User: The target is the two-component response regulator VirG from Tritonibacter multivorans, possibly just one domain of it: MAHVLVLEDDPGLRLVFAEALRRQGDRVDAVGSCAEAIAYLRCVCPSLVVLDLKIGSELSLSVADYAALRYPQLPVLCVTGCGMFAHGELFALSPNISCVLRKPVSIQDFRSTVQHMCTTLRCAAS

The starting binder is a nanobody: QVQLVESGGGLVQVGGSLRLSCVVSGSTSGLYLIGWYRQAPGKRREMVADIYMDGYTEYAGSVKGRFTISRDNAKKTSYLQMNNVKPEDTGVYYCRLLYLRVYWGQGTQVTVSS

Predicted starting complex, target first:
């Protein structure tokens, strides 16, 4: 069982992502703003952060930066529809970004990637 | 305001087929999970099938291969095609929608006669 923080500003997609992960046995906390994500991370270290790069009109780089400073071993899955960055550039945005998925993301790929990261990277990081 | 309108329930013979429909009224967003749950007398409500916005489907093991869920996003409708029905499939079938919160239909009775 993994503990996943999901940052996604679309409330429909946020609930569906959370439900999809919960059905594979994960504990999921889902938030819709960078401020909420940072508030969460101040108090709780999850096993994985799913980070939508664009939250409303802003980029979630502050969340990635906070995670890297506070929890250097916490893996981050970046999910983005933003074309601002090439795929390799997304990995350079934070040392914690271990995987990237571009929207639209299939539910199967999303679940499989999270499951892989939580079993593989958690073991490697500990 | 979101409402779910279920139809298609009824009496069906063992080995027969039945098709349930659930129409979603209200919001126009397609970013939702929709599916079917069922409850037999004296049992807990259980998941039967779900379909995600991208067409990805999940089934209870007991119905896999016999039931097929689909969705028509233009009509905001989910269908549950029930083939080769068994007495164990008897129960009240509820449409469930996950969109901003969980919504439930009122349920439609399916009775499989031997």
């Amino acid at each position: 069982m993994a503990h996943v923080l999901v940052l996604e500003d679309d409330p429909g997609l946020r609930l569906v992502f959370a439900e999809a992960l919960r059905r594979q046995g994960d504990r999921v906390d889902a938030v819709g703003s960078c401020a909420e994500a940072i508030a969460y991370l101040r108090c709780v270290c999850p096993s994985l952060v799913v980070l939508d790069l664009k939250i409303g009109s802003e980029l979630s780089l502050s969340v990635a930066d906070y995670a890297a400073l506070r929890y250097p071993q916490l893996p981050v899955l970046c999910v983005t529809g933003c074309g601002m960055f090439a795929h390799g550039e997304l990995f350079a945005l934070s040392p914690n970004i271990s995987c990237v998925l571009r929207k639209p993301v299939s539910i199967q790929d999303f679940r499989s990637t999270v499951q892989h990261m939580c079993t593989t990277l958690r073991c490697a990081a500990s | 305001q979101v409402q779910l309108v279920e139809s298609g329930g009824g009496l069906v013979q063992v080995g027969g087929s039945l098709r349930l429909s659930c129409v979603v009224s209200g919001s126009t967003s397609g970013l939702y999970l929709i599916g079917w749950y069922r409850q037999a007398p004296g049992k807990r409500r259980e998941m039967v099938a779900d379909i995600y916005m991208d067409g990805y489907t999940e089934y209870a093991g007991s119905v896999k291969g016999r039931f097929t869920i689909s969705r028509d996003n233009a009509k905001k409708t989910s269908y549950l095609q029930m083939n080769n029905v068994k007495p164990e499939d008897t129960g009240v079938y509820y449409c469930r929608l996950l969109y901003l919160r969980v919504y439930w239909g009122q349920g439609t009775q399916v009775t499989v006669s031997s």

Where do they meet?

Reply: On a mostly helical patch of the target, with hydrophobic L13, L15, V16 and I107 alongside charged D10, E19, R23 and R111. The binder's CDR2 covers V16 and I107 and pairs acidic side chains with the arginines, while CDR3 reaches P11, L15 and E19. Numbering is sequential along each chain, with no antibody scheme. Every structure and binding effect here, however plausible, is computed rather than measured.

User: With the start as the baseline, is L33→Q + Y52→R + R96→L a stronger or a weaker candidate?

Reply: Far weaker, by prediction, with no reliable pose. The binder's Y52 in CDR2 lies against the target's V16, A20 and I107, R96 in CDR3 pairs with E19, and L33 in CDR1 grazes the site. Losing aromatic packing or an ion pair could be costly, but the blame can't be divided.

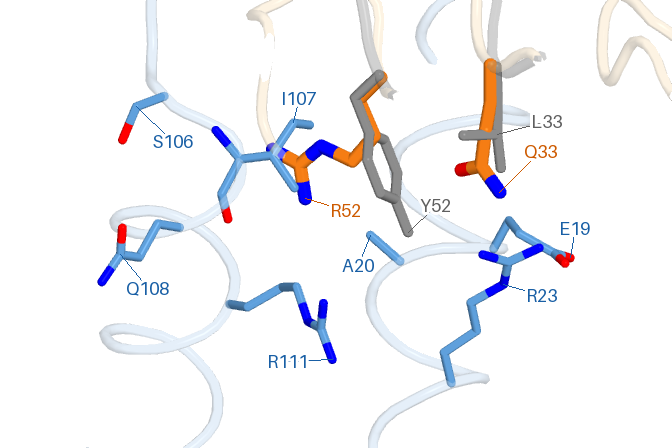
Y52→R and L33→Q overlaid on the earlier pose near A20, R23 and I107, with old side chains gray, new ones orange and target residues blue. Throughout, dashed lines are the polar contacts of just the one model drawn; the description keeps to bonds found in a majority of the models.

User: Would M53→Y be a step backward?

Reply: No, the prediction is more like standing still. In CDR2, tyrosine keeps methionine's packing on the target's V16 and I107, adds L13 and hydrogen-bonds to the backbone of V105. The extra contacts bring no clear gain, and the baseline stays.

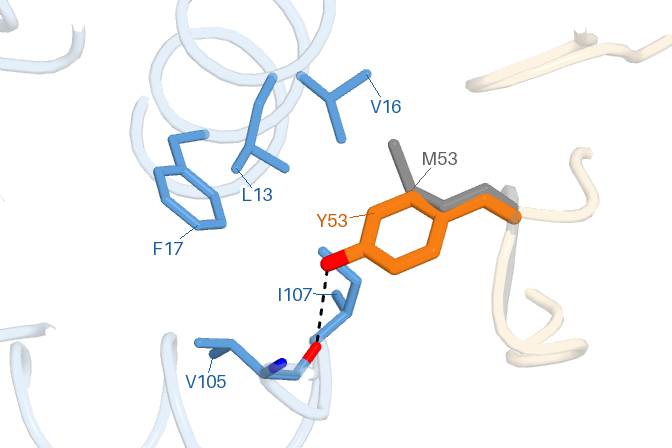
M53→Y with the target's L13, V16, V105 and I107.

User: After M53→Y + Y56→L + R101→G, does the binder bind more or less avidly?

Reply: More avidly, the predictions say, and this becomes the baseline. Y53 again bonds to the target's V105 backbone. L56 in CDR2 keeps the contact with I107 but drops Q108, and position 101 in CDR3 still only brushes L15. Elsewhere, the binder's Y32 now packs on D10, and its Y99 forms a backbone-to-backbone hydrogen bond with G12. Since M53→Y alone is neutral, the gain probably needs at least one of the other changes.

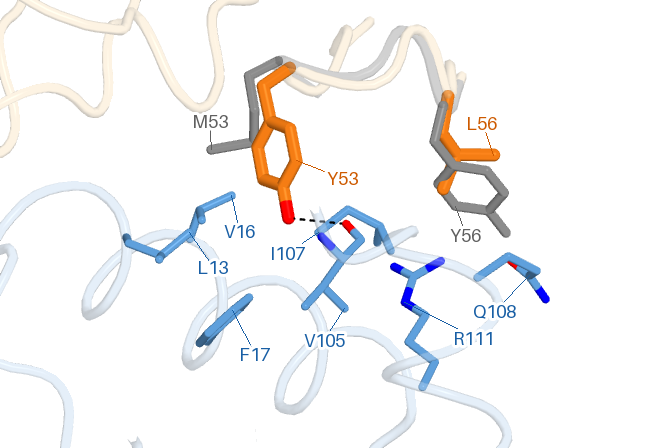
M53→Y and Y56→L with the target's V16, V105, I107 and Q108.

User: Would Y32→E hurt the binder's grip?

Reply: Yes, predicted binding weakens greatly, and no convincing pose emerges. Y32 in CDR1 hydrogen-bonds to the target's D10 and rests on G12, L13 and V16. Glutamate gives up the ring and would probably repel D10.

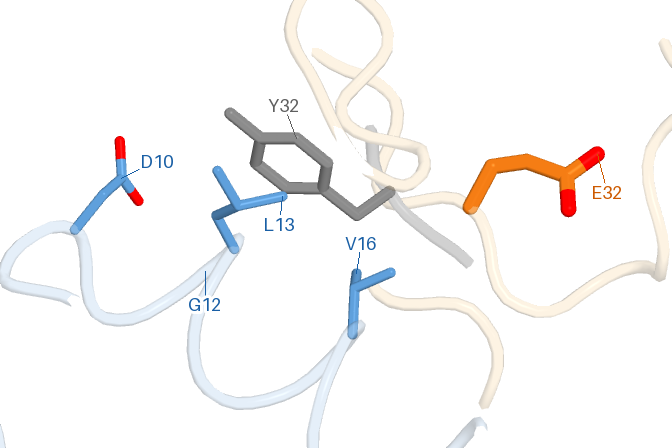
Y32→E with the target's D10, G12, L13 and V16.

User: Is D54→T + E58→Y a stronger or a weaker candidate?

Reply: Much weaker in the model, which cannot place it confidently. In CDR2, D54 hydrogen-bonds to the target's I107 backbone, and E58 forms salt bridges with R23 and R111. Removing both acids beside these arginines plausibly hurts, though neither change is tested alone.

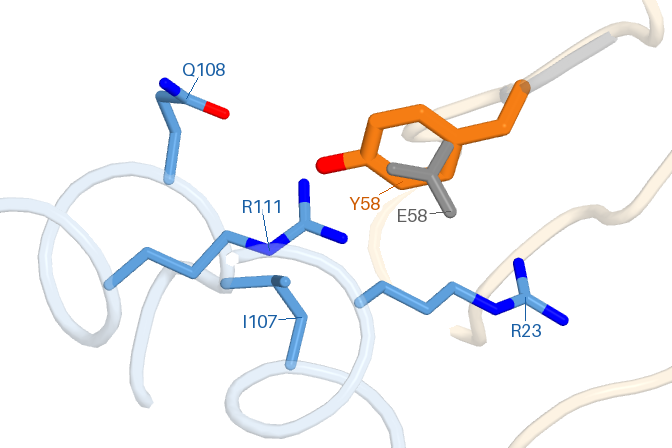
E58→Y overlaid on the earlier pose, with the target's R23 and R111.

User: Would L56→V + G101→L + V102→I set the binder back?

Reply: Yes, predicted binding worsens sharply, leaving no trustworthy pose. The binder's L56 packs on the target's I107, while G101 and V102 in CDR3 only skim L15. A shorter side chain at 56 or crowding in CDR3 could be responsible.

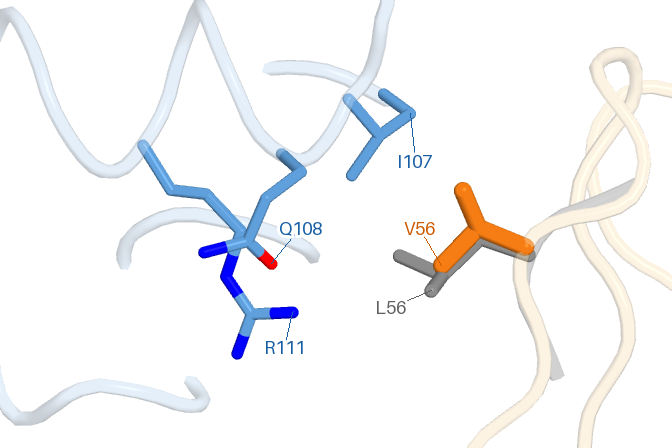
L56→V, from the three-change design, with the target's I107, Q108 and R111.

User: After L56→V alone, is binding more or less avid?

Reply: Far less avid, by prediction. Valine makes no lasting contact with the target, probably because it is too short to reach I107. This change could by itself account for the previous design's drop.

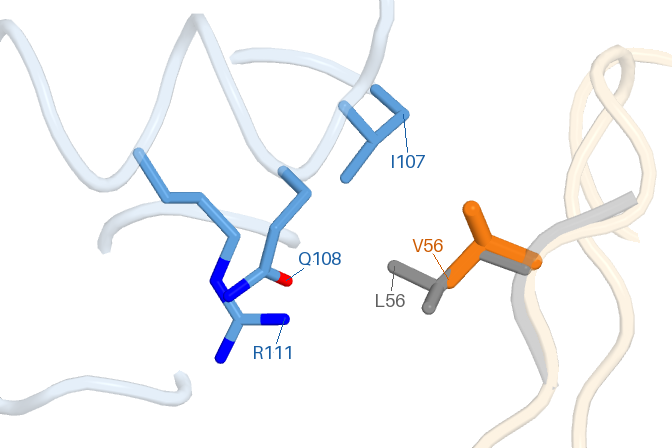
L56→V alone, with the target's I107, Q108 and R111.

User: Would Y52→N + Y53→H + D54→K loosen the grip?

Reply: Yes, a severe weakening is predicted, with no dependable pose. These CDR2 residues cover the target's V16 and I107 and hydrogen-bond to R111 and the backbone of V105 and I107. Smaller polar residues would cover less hydrophobic surface, and lysine reverses a charge, but their separate effects are unknown.

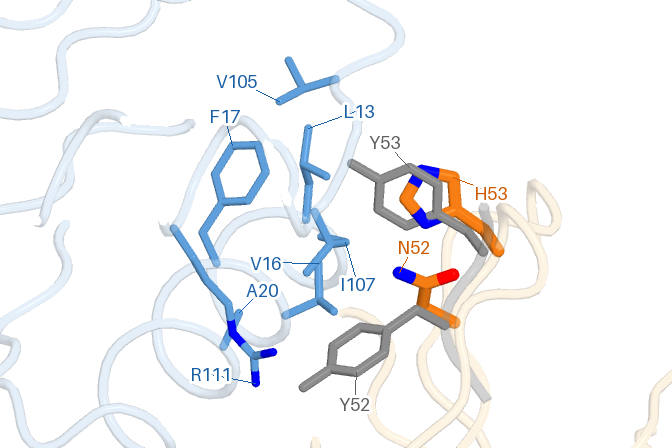
Y52→N and Y53→H overlaid on the earlier pose, with the target's V16, V105, I107 and R111.

User: Does T28→V + G30→E make a stronger or a weaker candidate?

Reply: Stronger, by prediction, and it becomes the baseline. Neither CDR1 position touches the target consistently, before or after, and the binder's Y32 even loses its packing on D10 while keeping the hydrogen bond. The contacts don't explain the gain; an effect on loop shape is only a guess.

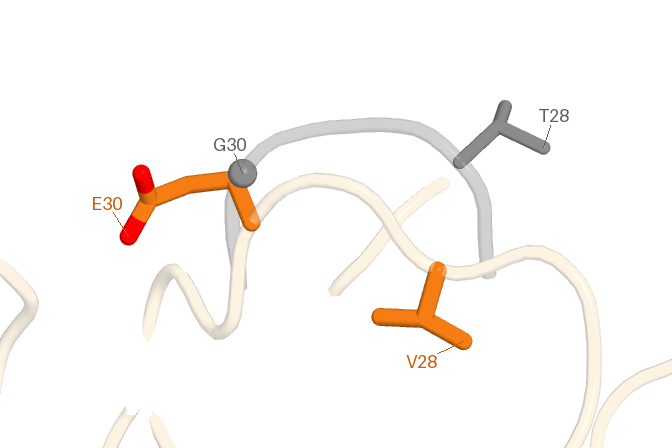
T28→V and G30→E, with no target residue close enough to draw.

User: Would D50→M be a step backward?

Reply: Yes, a large one in the model, and the pose becomes uncertain. D50 in CDR2 sits against the target's R23 and forms a salt bridge with it. Methionine cannot offset that positive charge, which suggests the pairing matters.

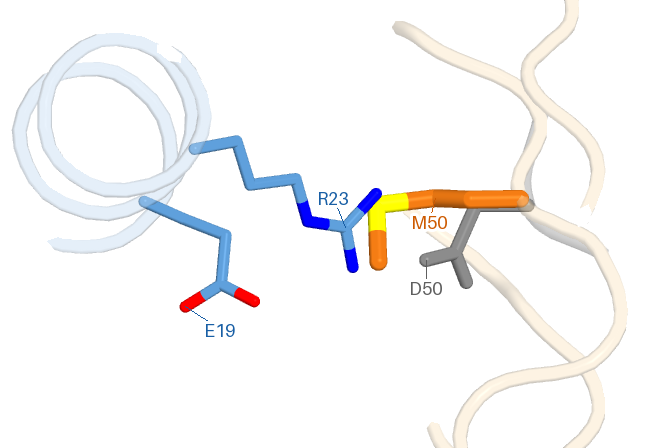
D50→M overlaid on the earlier pose, with the target's E19 and R23.

User: After Y32→I + Y53→E + L56→D, does it bind more or less avidly?

Reply: Much less avidly, the predictions suggest, with no credible pose. The binder loses the tyrosines that bond to the target's D10 and V105, and acids replace residues that cover L13, V16 and I107. Charge is probably unwelcome on that greasy surface, though no single change can be blamed.

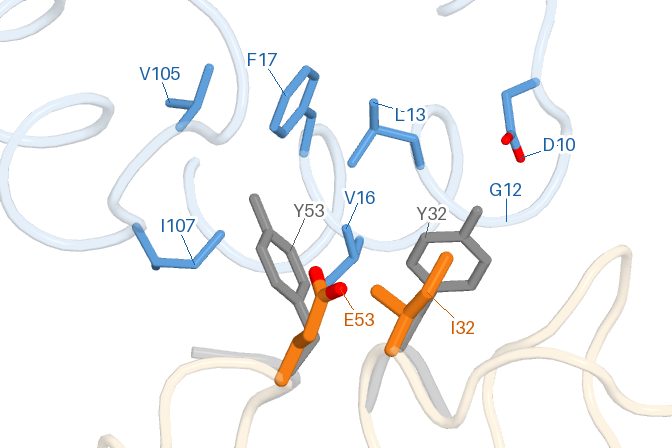
Y53→E and Y32→I overlaid on the earlier pose, with the target's D10, L13, V16 and I107.

User: Would R96→W hurt the grip?

Reply: Yes, predicted binding falls steeply. The binder's R96 pairs with the target's E19, despite lying near the like-charged R23. Tryptophan loses that salt bridge and merely grazes R23, and the binder's framework Y37 loses its hydrogen bond to R23. The ion pair seems to outweigh any repulsion, though tryptophan's bulk may also count.

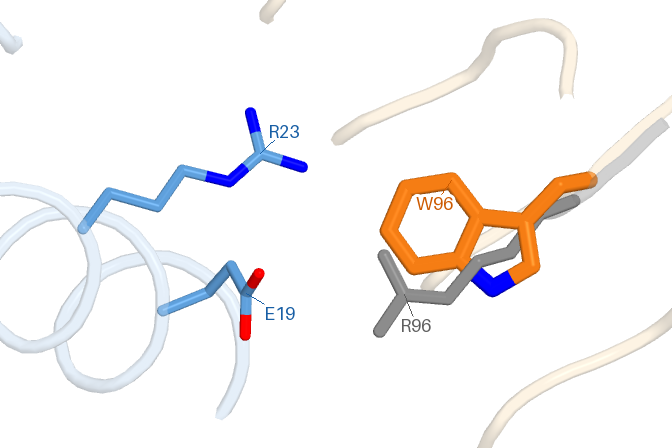
R96→W with the target's E19 and R23.

User: Is Y53→F a stronger or a weaker candidate?

Reply: Weaker, by prediction. Phenylalanine still packs on the target's L13 and I107, but loses V16 and has no hydroxyl for the V105 backbone. That hydroxyl seems to help seat the ring in this baseline, even though tyrosine alone brings no gain over the starting methionine.

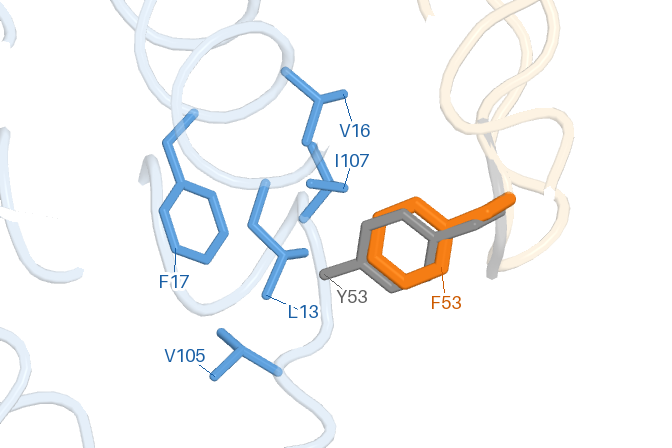
Y53→F with the target's L13, V16, V105 and I107.

User: Would L56→Q be a step backward?

Reply: Yes, modelled binding worsens, though less than with valine. Glutamine leaves the target's I107 and only brushes Q108 and R111. Position 56 appears to need both reach and hydrophobic character.

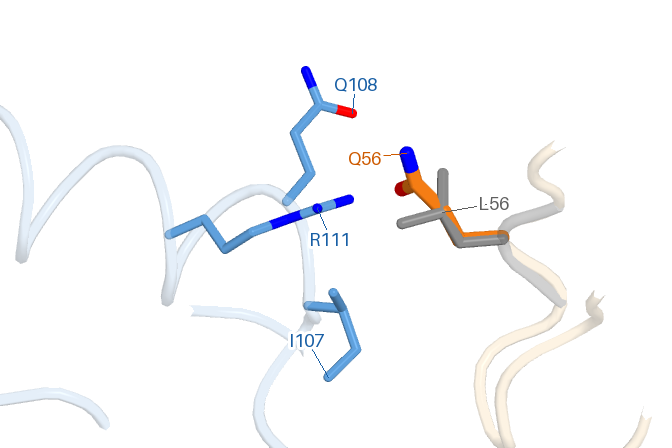
L56→Q with the target's I107, Q108 and R111.

User: After L33→V, is binding more or less avid?

Reply: Far less avid in the model. The binder's L33 packs on the target's V16, whereas valine contacts G12 instead. In CDR3, L98 loses its packing on L15, and Y99 its backbone bond to G12. Leucine may therefore help hold the neighboring loop against the target.

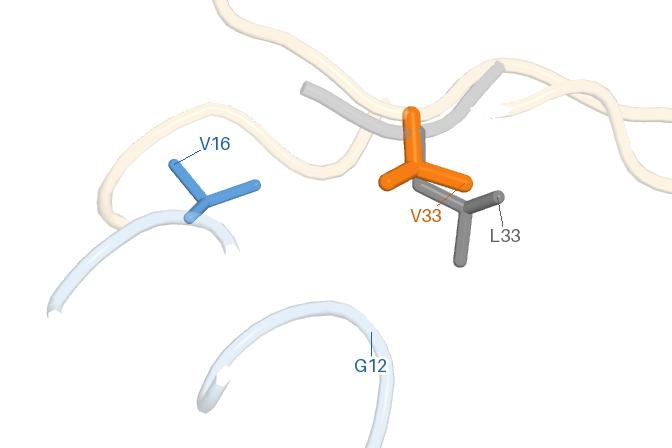
L33→V with the old binder overlaid on the new pose, beside the target's G12 and V16.

User: Would Y53→M + L56→Y + G101→R weaken the grip?

Reply: Yes, greatly, by prediction. These changes restore the starting residues. The binder's Y56 regains the target's Q108 and R101 still skims L15, but M53 loses L13 and the V105 hydrogen bond, and Y99 loses its bond to G12. This supports the earlier trio as a set, without singling out a member.

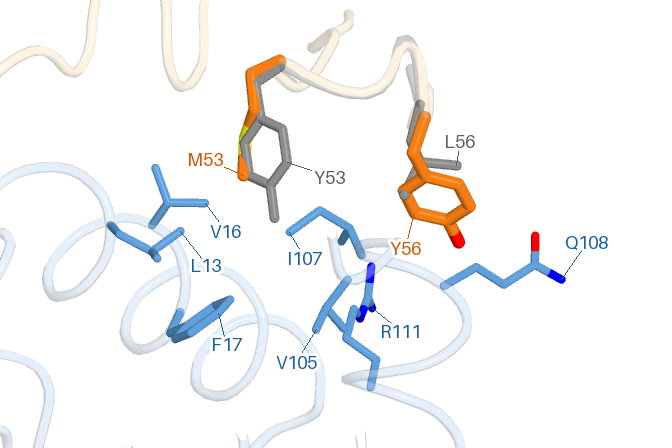
Y53→M and L56→Y with the target's L13, V105, I107 and Q108.

User: Is L33→S + D50→N + Y99→N a stronger or a weaker candidate?

Reply: Far weaker, the model suggests, and it finds no secure pose. Serine offers little to pack on the target's V16, and asparagine at 50 has no charge for R23. The binder's Y99 bonds to G12 through its backbone, so its side chain's role is unclear. The drop fits the single changes at 33 and 50.

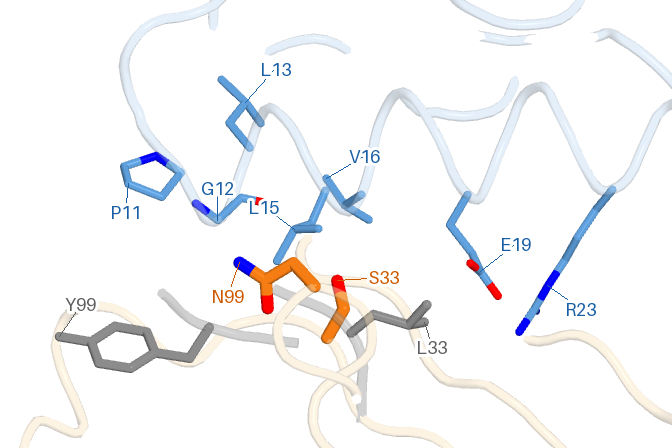
Y99→N and L33→S overlaid on the earlier pose, with the target's G12, L15 and V16.

User: Would L100→D be a step backward?

Reply: No, it is a predicted step forward and becomes the baseline. In CDR3, leucine packs on the target's P11, while aspartate only lightly touches P11, G12 and L15. No new bond explains the gain. A polar residue may simply suit this edge of the interface.

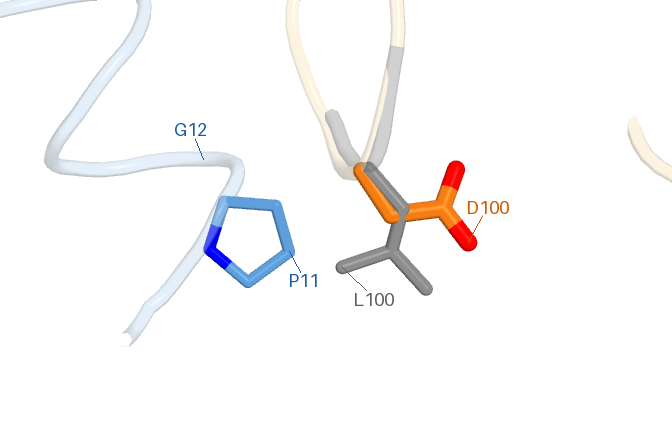
L100→D with the target's P11 and G12.

User: After G101→N, does it bind more or less avidly?

Reply: Apparently neither; predicted binding looks unchanged. Asparagine only brushes the target's L15, as glycine does. The binder's D100 now packs on P11, without clear benefit, so the baseline keeps glycine.

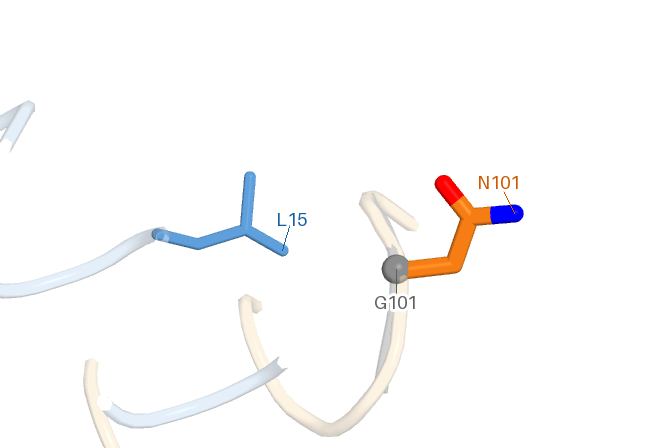
G101→N with the target's L15.

User: Which design is best overall?

Reply: The one carrying T28→V + G30→E + M53→Y + Y56→L + L100→D + R101→G. It is predicted to bind far better than the start, with a confidently modelled interface.

Its sequence is: QVQLVESGGGLVQVGGSLRLSCVVSGSVSELYLIGWYRQAPGKRREMVADIYYDGLTEYAGSVKGRFTISRDNAKKTSYLQMNNVKPEDTGVYYCRLLYDGVYWGQGTQVTVSS

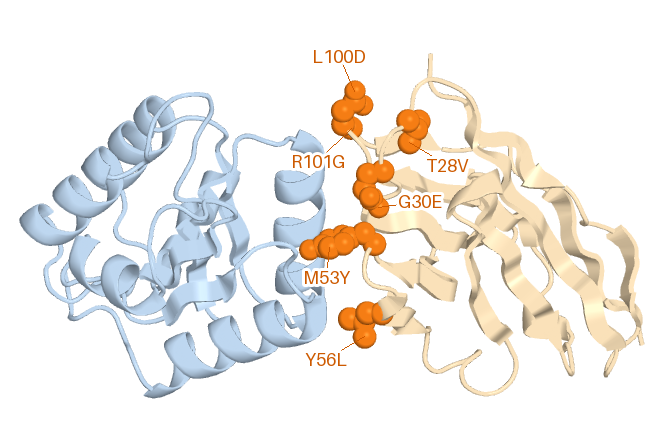
The whole final complex, with the target pale blue, the binder pale orange and side chains that differ from the start as orange spheres.

User: What does this target want from a binder?

Reply: The predictions favor hydrophobic cover for the target's L13, V16 and I107, edged with hydrogen bonds. On the binder, that means tyrosine at 32 to reach D10, tyrosine at 53 to reach the V105 backbone, and leucine at 33 and 56. The binder's Y52 and D54 also lie against I107, though they are only ever changed in groups.

They also favor matched charges: the binder's D50 against the target's R23, R96 against E19 and, on less direct evidence, E58 against R23 and R111. In CDR3, the better designs keep L98 on the target's L15 and the Y99 backbone on G12, with aspartate at 100 and glycine or asparagine at 101. The binder's V28 and E30 are favored as a pair, for reasons the contacts don't reveal.

The changes to avoid, by these predictions, are shortening either leucine at 33 or 56 to valine, making 56 polar, putting an acid at 32, removing the hydroxyl at 53, and giving up the salt bridges at 50 and 96.